Minibinder design against a bacterial transcriptional regulator

The binder covers a surface of this bacterial transcriptional regulator that joins a segment near the N-terminus to loops and strands from later in the chain. It offers aromatic and aliphatic side chains, exposed backbone groups and charges of both signs. All structures and changes in binding described here are computational predictions, and none is measured in the lab.

Target sequence: MEEKLDFSKIPFEYPMCLNQQCPKASTCLRQLTAQSIPEDTNYLVIVNPKKLPVQQETCLYYRSNVKIRFAKGFIGILESLPHKQMQVVIARLIIFFDRRTYYRVRKGERLLSPSEQKSILNILRSCGIAQPQDFDAYIEIYDW

Starting design, 75 residues: IIAEDEVIVYYAGSPYPYIVRRSELPAALREFLEEAEREQAARGEPIRARREIEYAGKRYRARYTGEVLQLQRAA

Folding the sequences together gives this model.
């Protein structure tokens, strides 16, 4: 049995989709959220049915139910490095992110996408850090 | 998956989620979340709260669902 989406985690006024004839309905977040509506919900925001594609056209409102694995912070990576290596890594990460973003992603306030995670690991390898590294935490979030 | 004292925040114009400790939110936002949670406790209903909130000289439309806080600039 597929686990239902937790309604408390669905963004406020998330546009839902009621078109059960959609060929992608089983993997679309907008359709799946509609299936999780509590009985005491009085109002919904839905995609305007007139905006939905006719006959096999691509839906502009499709949202896959695949969770994205974000990373939260990399202070642990930096603390594991010898001081000289750490300074080189920090300099390269500041170039990659800019200074403001670097501090926010380092401390875990702004989450890191999978591609950003890969870029950080590539920078570490380019600085001679070949061992596998883990970010401080990981959080899986739907791409709403 | 997030800690009890944290909230997921989506800022207008940014595709990236933020994880913010409740204690680090501006007081107006923290009070909004707390009031919404008190109302949910009193009614036994899911949280679906919204409020226009001003902080740092800017006005925001805030929407809260219990773990997710959405902020959009008000006109």
């Amino acid at each position: 049995m597929e686990e239902k989406l937790d309604f408390s985690k669905i963004p406020f006024e998330y546009p839902m989709c009621l078109n059960q004839q959609c060929p992608k309905a089983s993997t679309c977040l907008r359709q799946l959220t509609a299936q999780s509506i509590p009985e005491d919900t009085n109002y919904l925001v839905i995609v305007n049915p007139k905006k939905l594609p006719v006959q096999q056209e691509t839906c502009l409102y499709y949202r896959s139910n695949v969770k994205i694995r974000f990373a939260k912070g990399f202070i642990g990576i930096l603390e594991s490095l010898p001081h000289k290596q750490m300074q080189v890594v920090i300099a390269r990460l500041i170039i990659f992110f800019d200074r403001r973003t670097y501090y926010r992603v380092r401390k875990g306030e702004r989450l890191l996408s999978p591609s950003e995670q890969k870029s950080i690991l590539n920078i570490l390898r380019s600085c001679g850090i070949a061992q596998p590294q883990d970010f401080d935490a990981y959080i899986e979030i739907y791409d709403w | 998956i997030i800690a009890e004292d944290e909230v997921i925040v989506y800022y207008a114009g940014s595709p990236y989620p933020y994880i913010v400790r409740r204690s680090e939110l501006p007081a107006a936002l923290r009070e909004f979340l707390e009031e919404a949670e008190r109302e949910q406790a009193a009614r036994g209903e899911p949280i679906r709260a919204r409020r226009e909130i001003e902080y740092a000289g800017k006005r925001y439309r805030a929407r809260y669902t219990g773990e997710v806080l959405q902020l959009q600039r008000a006109a």

At the start, binder residues 16 to 19 lie along target E109, R110 and L111, while binder R48, R50, R63 and T65 gather around target F12. Each variant is made from, and compared with, the working design, meaning the best one so far. Mutations always refer to the binder.

1. Y16R is predicted to be strongly deleterious. The loop tyrosine rests against target R110, and with arginine in its place no reliable pose emerges. Putting a positive charge beside another, while removing a ring suited to lying against arginine, is a plausible cause.

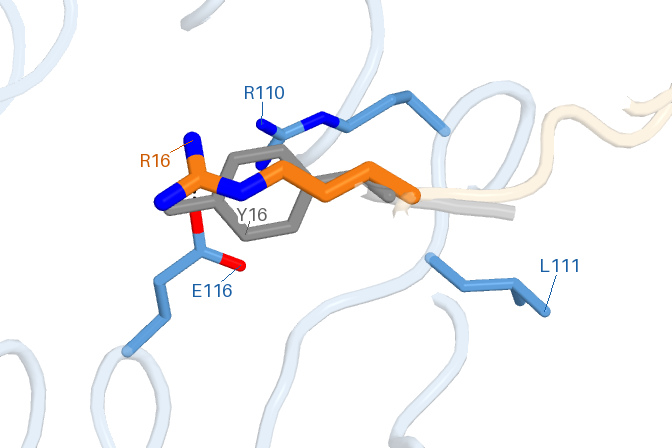
Y16R near target R110, L111 and E116, with the old side chain gray, the new one orange and target residues blue. These views use one predicted model apiece and draw its polar contacts as dashes; the description keeps to bonds found in a majority of the models.

2. With P17V, the modelled interface deteriorates sharply. The loop proline sits against target F70, L111 and I141 and makes a backbone hydrogen bond with L111. Valine is also nonpolar, yet the complex cannot be modelled with confidence, suggesting that proline's ring shape or backbone constraint matters.

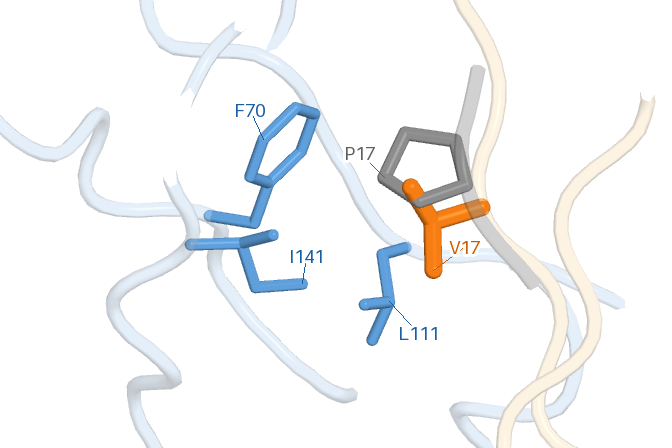
P17V beside target F70, L111 and I141.

3. E4P/T65S is expected to help, and becomes the working design. Loop position 4 has no steady target contact either way. On strand 4, serine keeps threonine's contact with target F12 and hydrogen bond to the I10 backbone, but loses the bond to S8. The contacts do not explain the gain, and neither mutation can be credited alone.

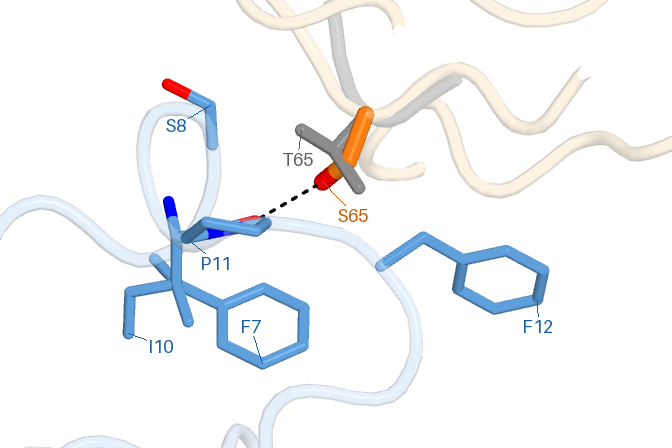
T65S with target F7, S8, I10, P11 and F12.

4. Y18F/E67L is predicted to bind far more weakly. In the working design, Y18 on strand 2 lies against target E109 and R110, and the loop residue E67 touches target K9. The variant has no dependable pose. Both mutations remove polar groups beside charged residues, and either could be responsible.

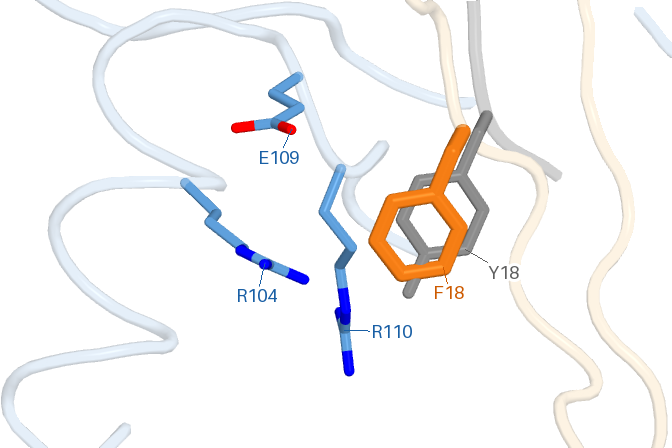
Y18F near target R104, E109 and R110.

5. I8Y is expected to hurt badly. The isoleucine on strand 1 only grazes target I141, whereas tyrosine reaches target I139 and the pose shifts. Binder Y16 leaves target R110 and E116 for F70 and D143, and binder P17 loses target F70. The larger ring seems to displace the neighbouring loop.

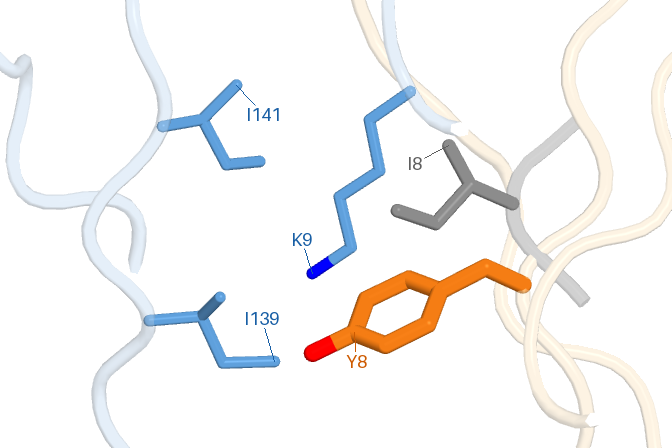
I8Y with target K9, I139 and I141.

6. The modelled interface deteriorates greatly with R50K/Q70F, leaving no trustworthy pose. R50 on strand 3 touches target F12 and forms a salt bridge with E13. Q70 on strand 5 touches target P11 and hydrogen-bonds to the F12 backbone. A phenylalanine side chain cannot make that bond, although the lysine may share the blame.

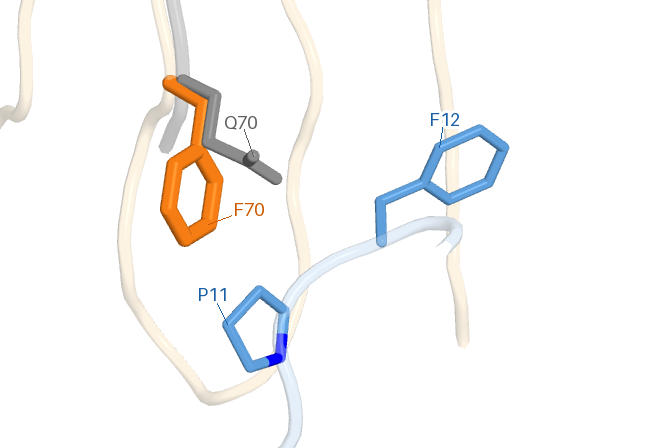
Q70F beside target P11 and F12.

7. P17Y is predicted to be highly deleterious. Tyrosine keeps proline's contacts with target F70, L111 and I141 and adds a hydrogen bond to the Y142 backbone. Nearby, binder Y16 loses target E116 and binder Y18 loses target E109. As with valine, the loop may miss the shape that proline imposes.

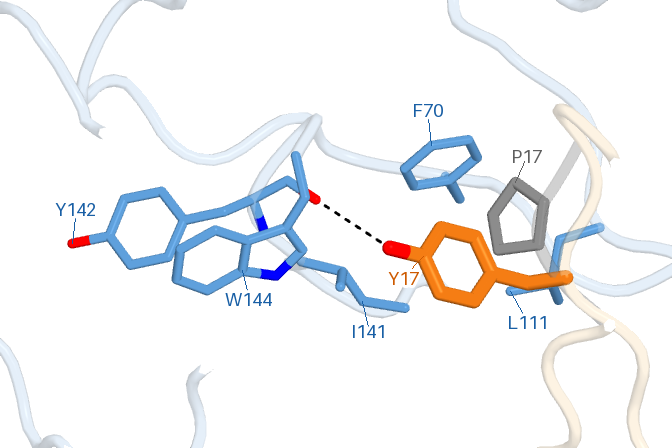
P17Y among target F70, L111, I141, Y142 and W144.

8. V68I is predicted to bind more tightly and joins E4P/T65S in the working design. On strand 5, valine touches target P11, while the longer isoleucine reaches W144. Binder I8, P46 and R48 also gain contact with target I141, K9 and S8 respectively, though binder Y16 loses target E116. The extra carbon probably seats the binder more snugly.

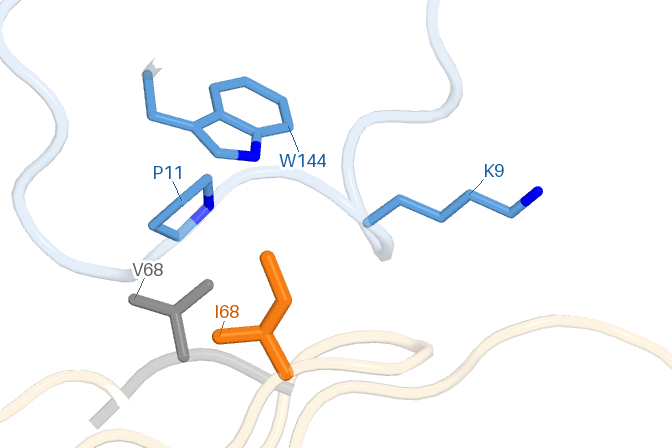
V68I with target K9, P11 and W144.

9. R63Y/I68L is expected to hurt. On strand 4, tyrosine still touches target F12, but offers E13 a hydrogen bond in place of arginine's salt bridge. Leucine, branched differently from isoleucine, only brushes target K9, P11 and W144. Either the lost charge or the looser fit could account for the result.

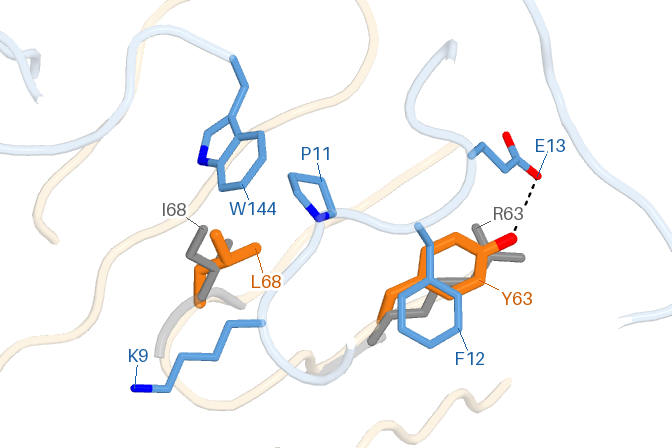
R63Y/I68L with target K9, P11, F12, E13 and W144.

10. I53V is predicted to be neutral. Neither residue at this strand 3 position contacts the target steadily, which fits the small effect of removing a carbon. The working design keeps I53.

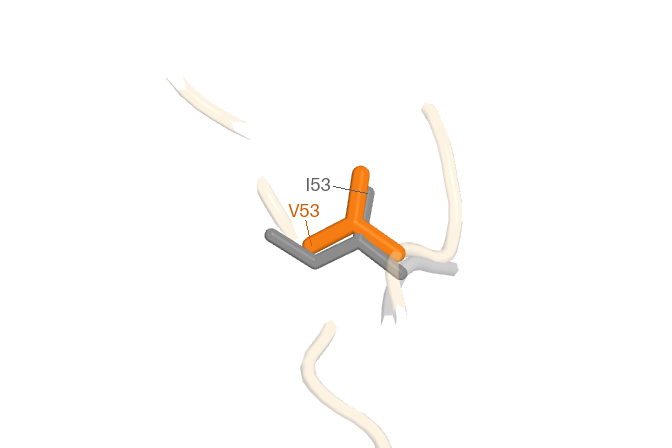
I53V, with no target residue close enough to draw.

11. For Y16E/P46L, predicted binding is much weaker, and no convincing pose is found. Y16 lies against target R110 and hydrogen-bonds to it, while the loop residue P46 touches target K9 and bonds to S8 through its backbone. With both charges now tried at position 16, the ring may matter more than charge, though P46L clouds this test.

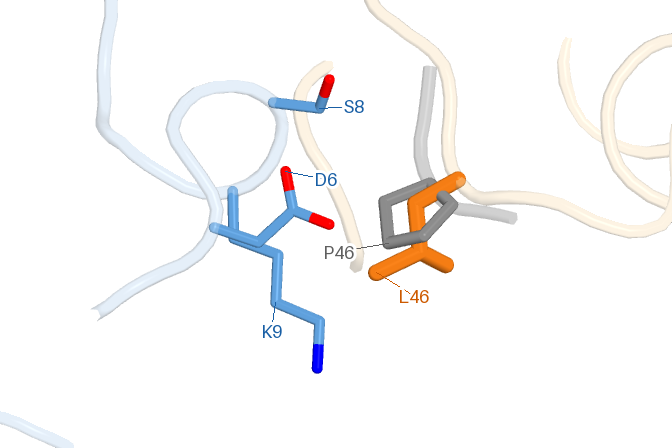
P46L near target D6, S8 and K9, with the variant laid onto the earlier design's pose.

12. L71I leaves the modelled interface essentially unchanged. This strand 5 position makes no lasting target contact with either isomer, and the working design keeps leucine.

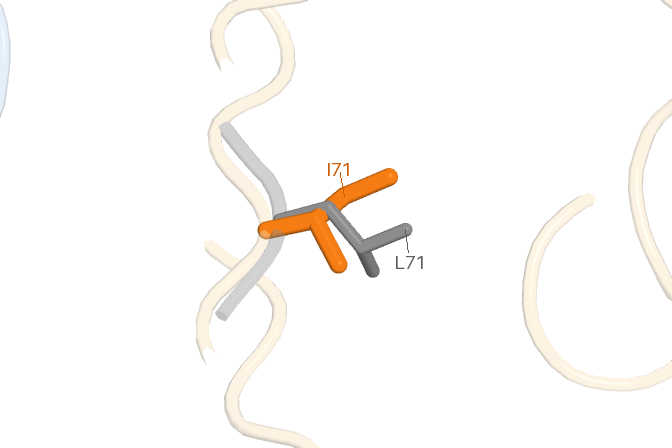
L71I, with no target residue within drawing range.

13. I2V/Y10Q is predicted to be severely deleterious. Shortening loop residue 2 loosens its contact with target I139. On strand 1, tyrosine skims target I141, Y142 and W144, and glutamine only skims P11 and W144. Binder I8, P46 and R48 lose the contacts gained with V68I. Reduced nonpolar bulk may unsettle the interface or the binder's fold.

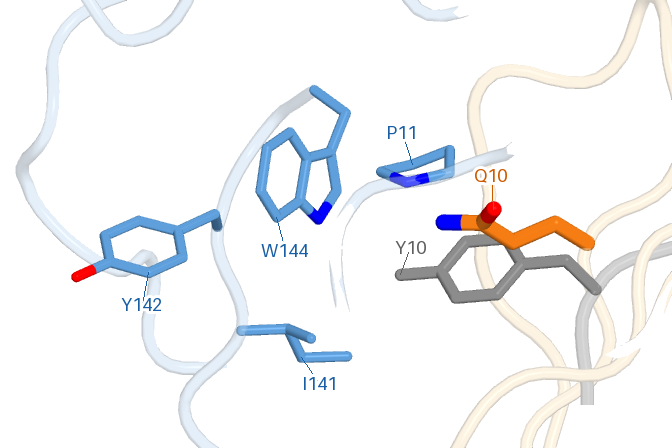
Y10Q near target P11, I141, Y142 and W144.

14. Y18F/Y64K is expected to hurt considerably. Phenylalanine preserves the contacts with target E109 and R110, and position 64 on strand 4 hardly touches target F12 either way. Elsewhere, binder R48 loses its hydrogen bond to the target F7 backbone, and binder E45 approaches the like-charged target D40. Both Y18F variants fare poorly, but neither isolates the hydroxyl's role.

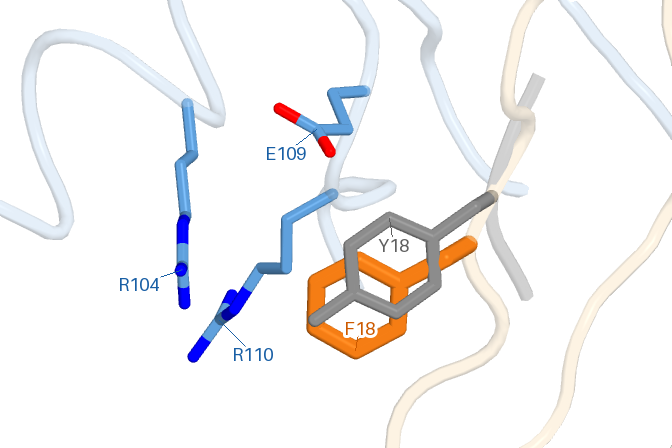
Y18F beside target R104, E109 and R110.

15. The modelled interface deteriorates steeply with Y18E/Y64W. Glutamate forms a salt bridge with target R104 but gives up the ring's contacts with E109 and R110. Tryptophan remains marginal to target F12, and binder S65 loses contact with that residue. The new salt bridge apparently cannot offset the combined changes.

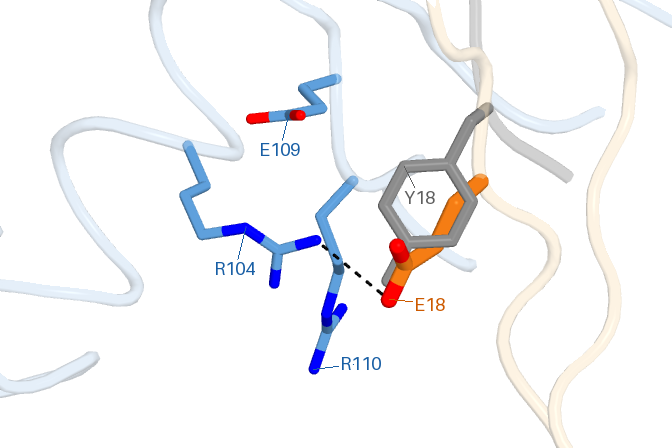
Y18E with target R104, E109 and R110.

16. R48K is predicted to bind more weakly. From strand 3, arginine hydrogen-bonds to the backbone of target F7 and I10 and touches F7, S8 and F12. Lysine retains only F12, and binder I68 loses target W144. Since the charge is preserved, the likely difference is arginine's broad guanidinium group, which can bridge backbone carbonyls.

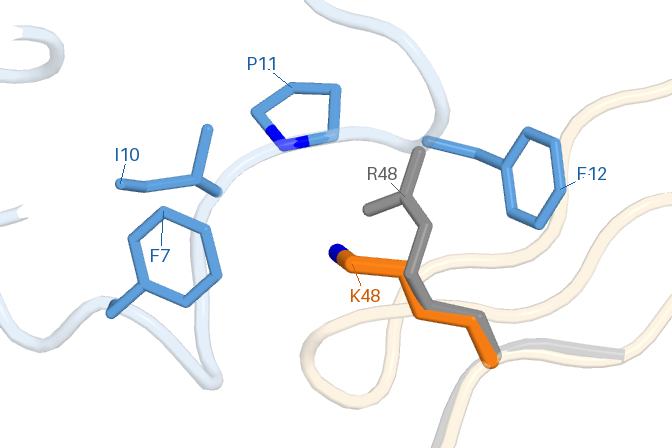
R48K with target F7, I10, P11 and F12, with the old binder laid onto the new pose.

17. I19R is expected to hurt a great deal. On strand 2, isoleucine nestles among target K72, L111 and I139 and makes a backbone hydrogen bond with E109. The arginine variant cannot be placed reliably, probably because it brings a long, positive side chain into a largely nonpolar site beside a lysine.

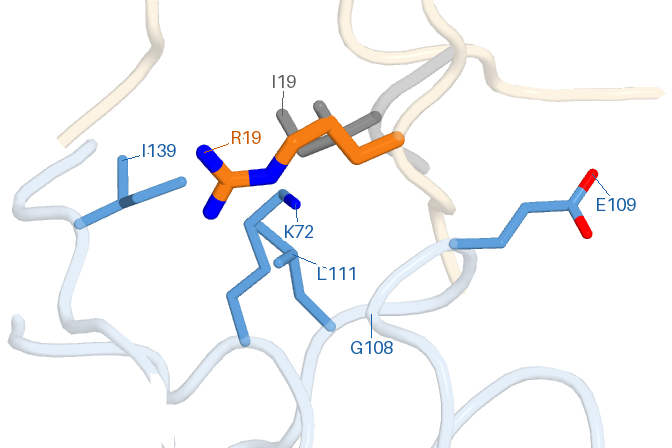
I19R among target K72, G108, E109, L111 and I139, with the variant laid onto the earlier design's pose.

18. I47M is predicted to be deleterious. The loop isoleucine only grazes target S8, and methionine has no steady contact. Its binder neighbours P46 and R48 lose target K9 and S8 respectively, and binder E6 loses its salt bridge to target K72, although others form elsewhere. The effect looks indirect, perhaps through loop shape.

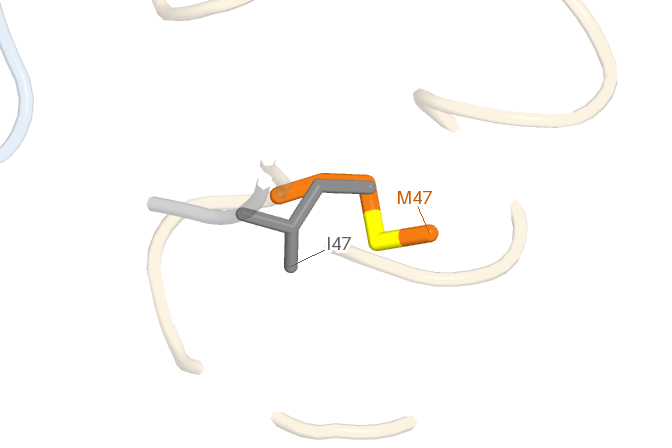
I47M, with the old binder laid onto the new pose and no target residue close enough to draw.

19. With I2T/A49D, the modelled interface deteriorates. The smaller, polar threonine loses isoleucine's contact with target I139, while position 49 on strand 3 stays at the fringe of target F12. The contacts that binder I8, P46 and R48 gained with V68I disappear again. The two mutations' effects cannot be separated.

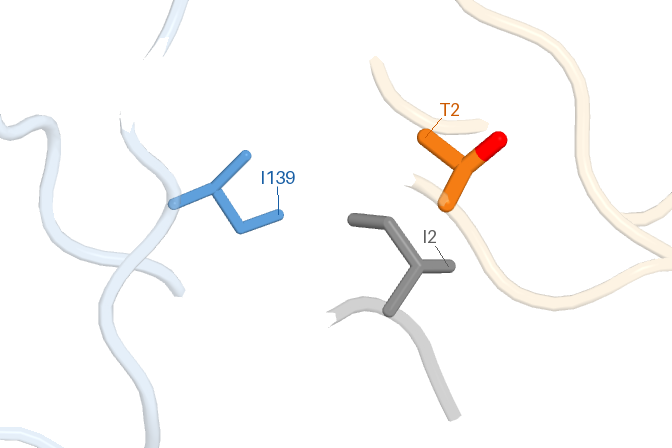
I2T beside target I139.

The best design is variant 8, carrying E4P/T65S/V68I. Its interface is modelled with confidence, and it is predicted to bind much more tightly than the starting design.

Final design: IIAPDEVIVYYAGSPYPYIVRRSELPAALREFLEEAEREQAARGEPIRARREIEYAGKRYRARYSGEILQLQRAA

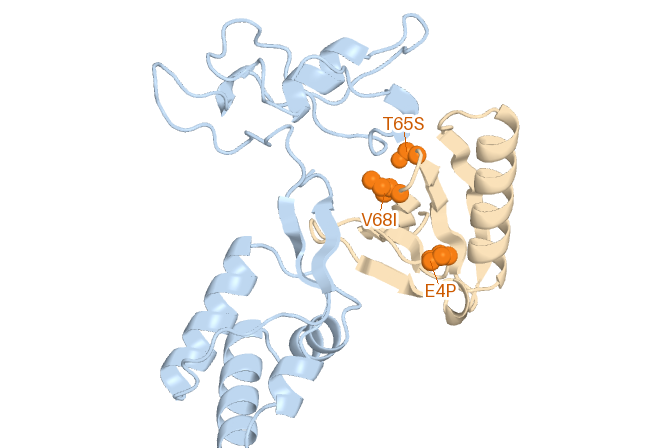
The final complex, with the target pale blue, the binder pale orange and side chains that differ from the start shown as orange spheres.

The predictions favor a binder that holds two patches. At the first, binder residues 16 to 19 pair their backbone with target E109 and L111. They call for tyrosine at 16 against target R110, proline at 17 against target F70, L111 and I141, and a nonpolar isoleucine at 19. Tyrosine at 18 and isoleucine at 2 are also worth keeping, though they are changed only in pairs.

At the second patch, target residues 7 to 13 suit side chains that bond to exposed backbone while surrounding F12. The clearest case is arginine at binder position 48, supported by S65, Q70 and the R63 salt bridge to target E13. Isoleucine at binder position 68 extends the interface to target W144.

The predictions argue against arginine at binder positions 16 or 19, replacing P17, a bulky ring at 8, methionine at 47 and lysine at 48. Conservative swaps at 53 and 71, away from the target, are tolerated, but an added hydrogen bond or salt bridge does not by itself signal tighter predicted binding.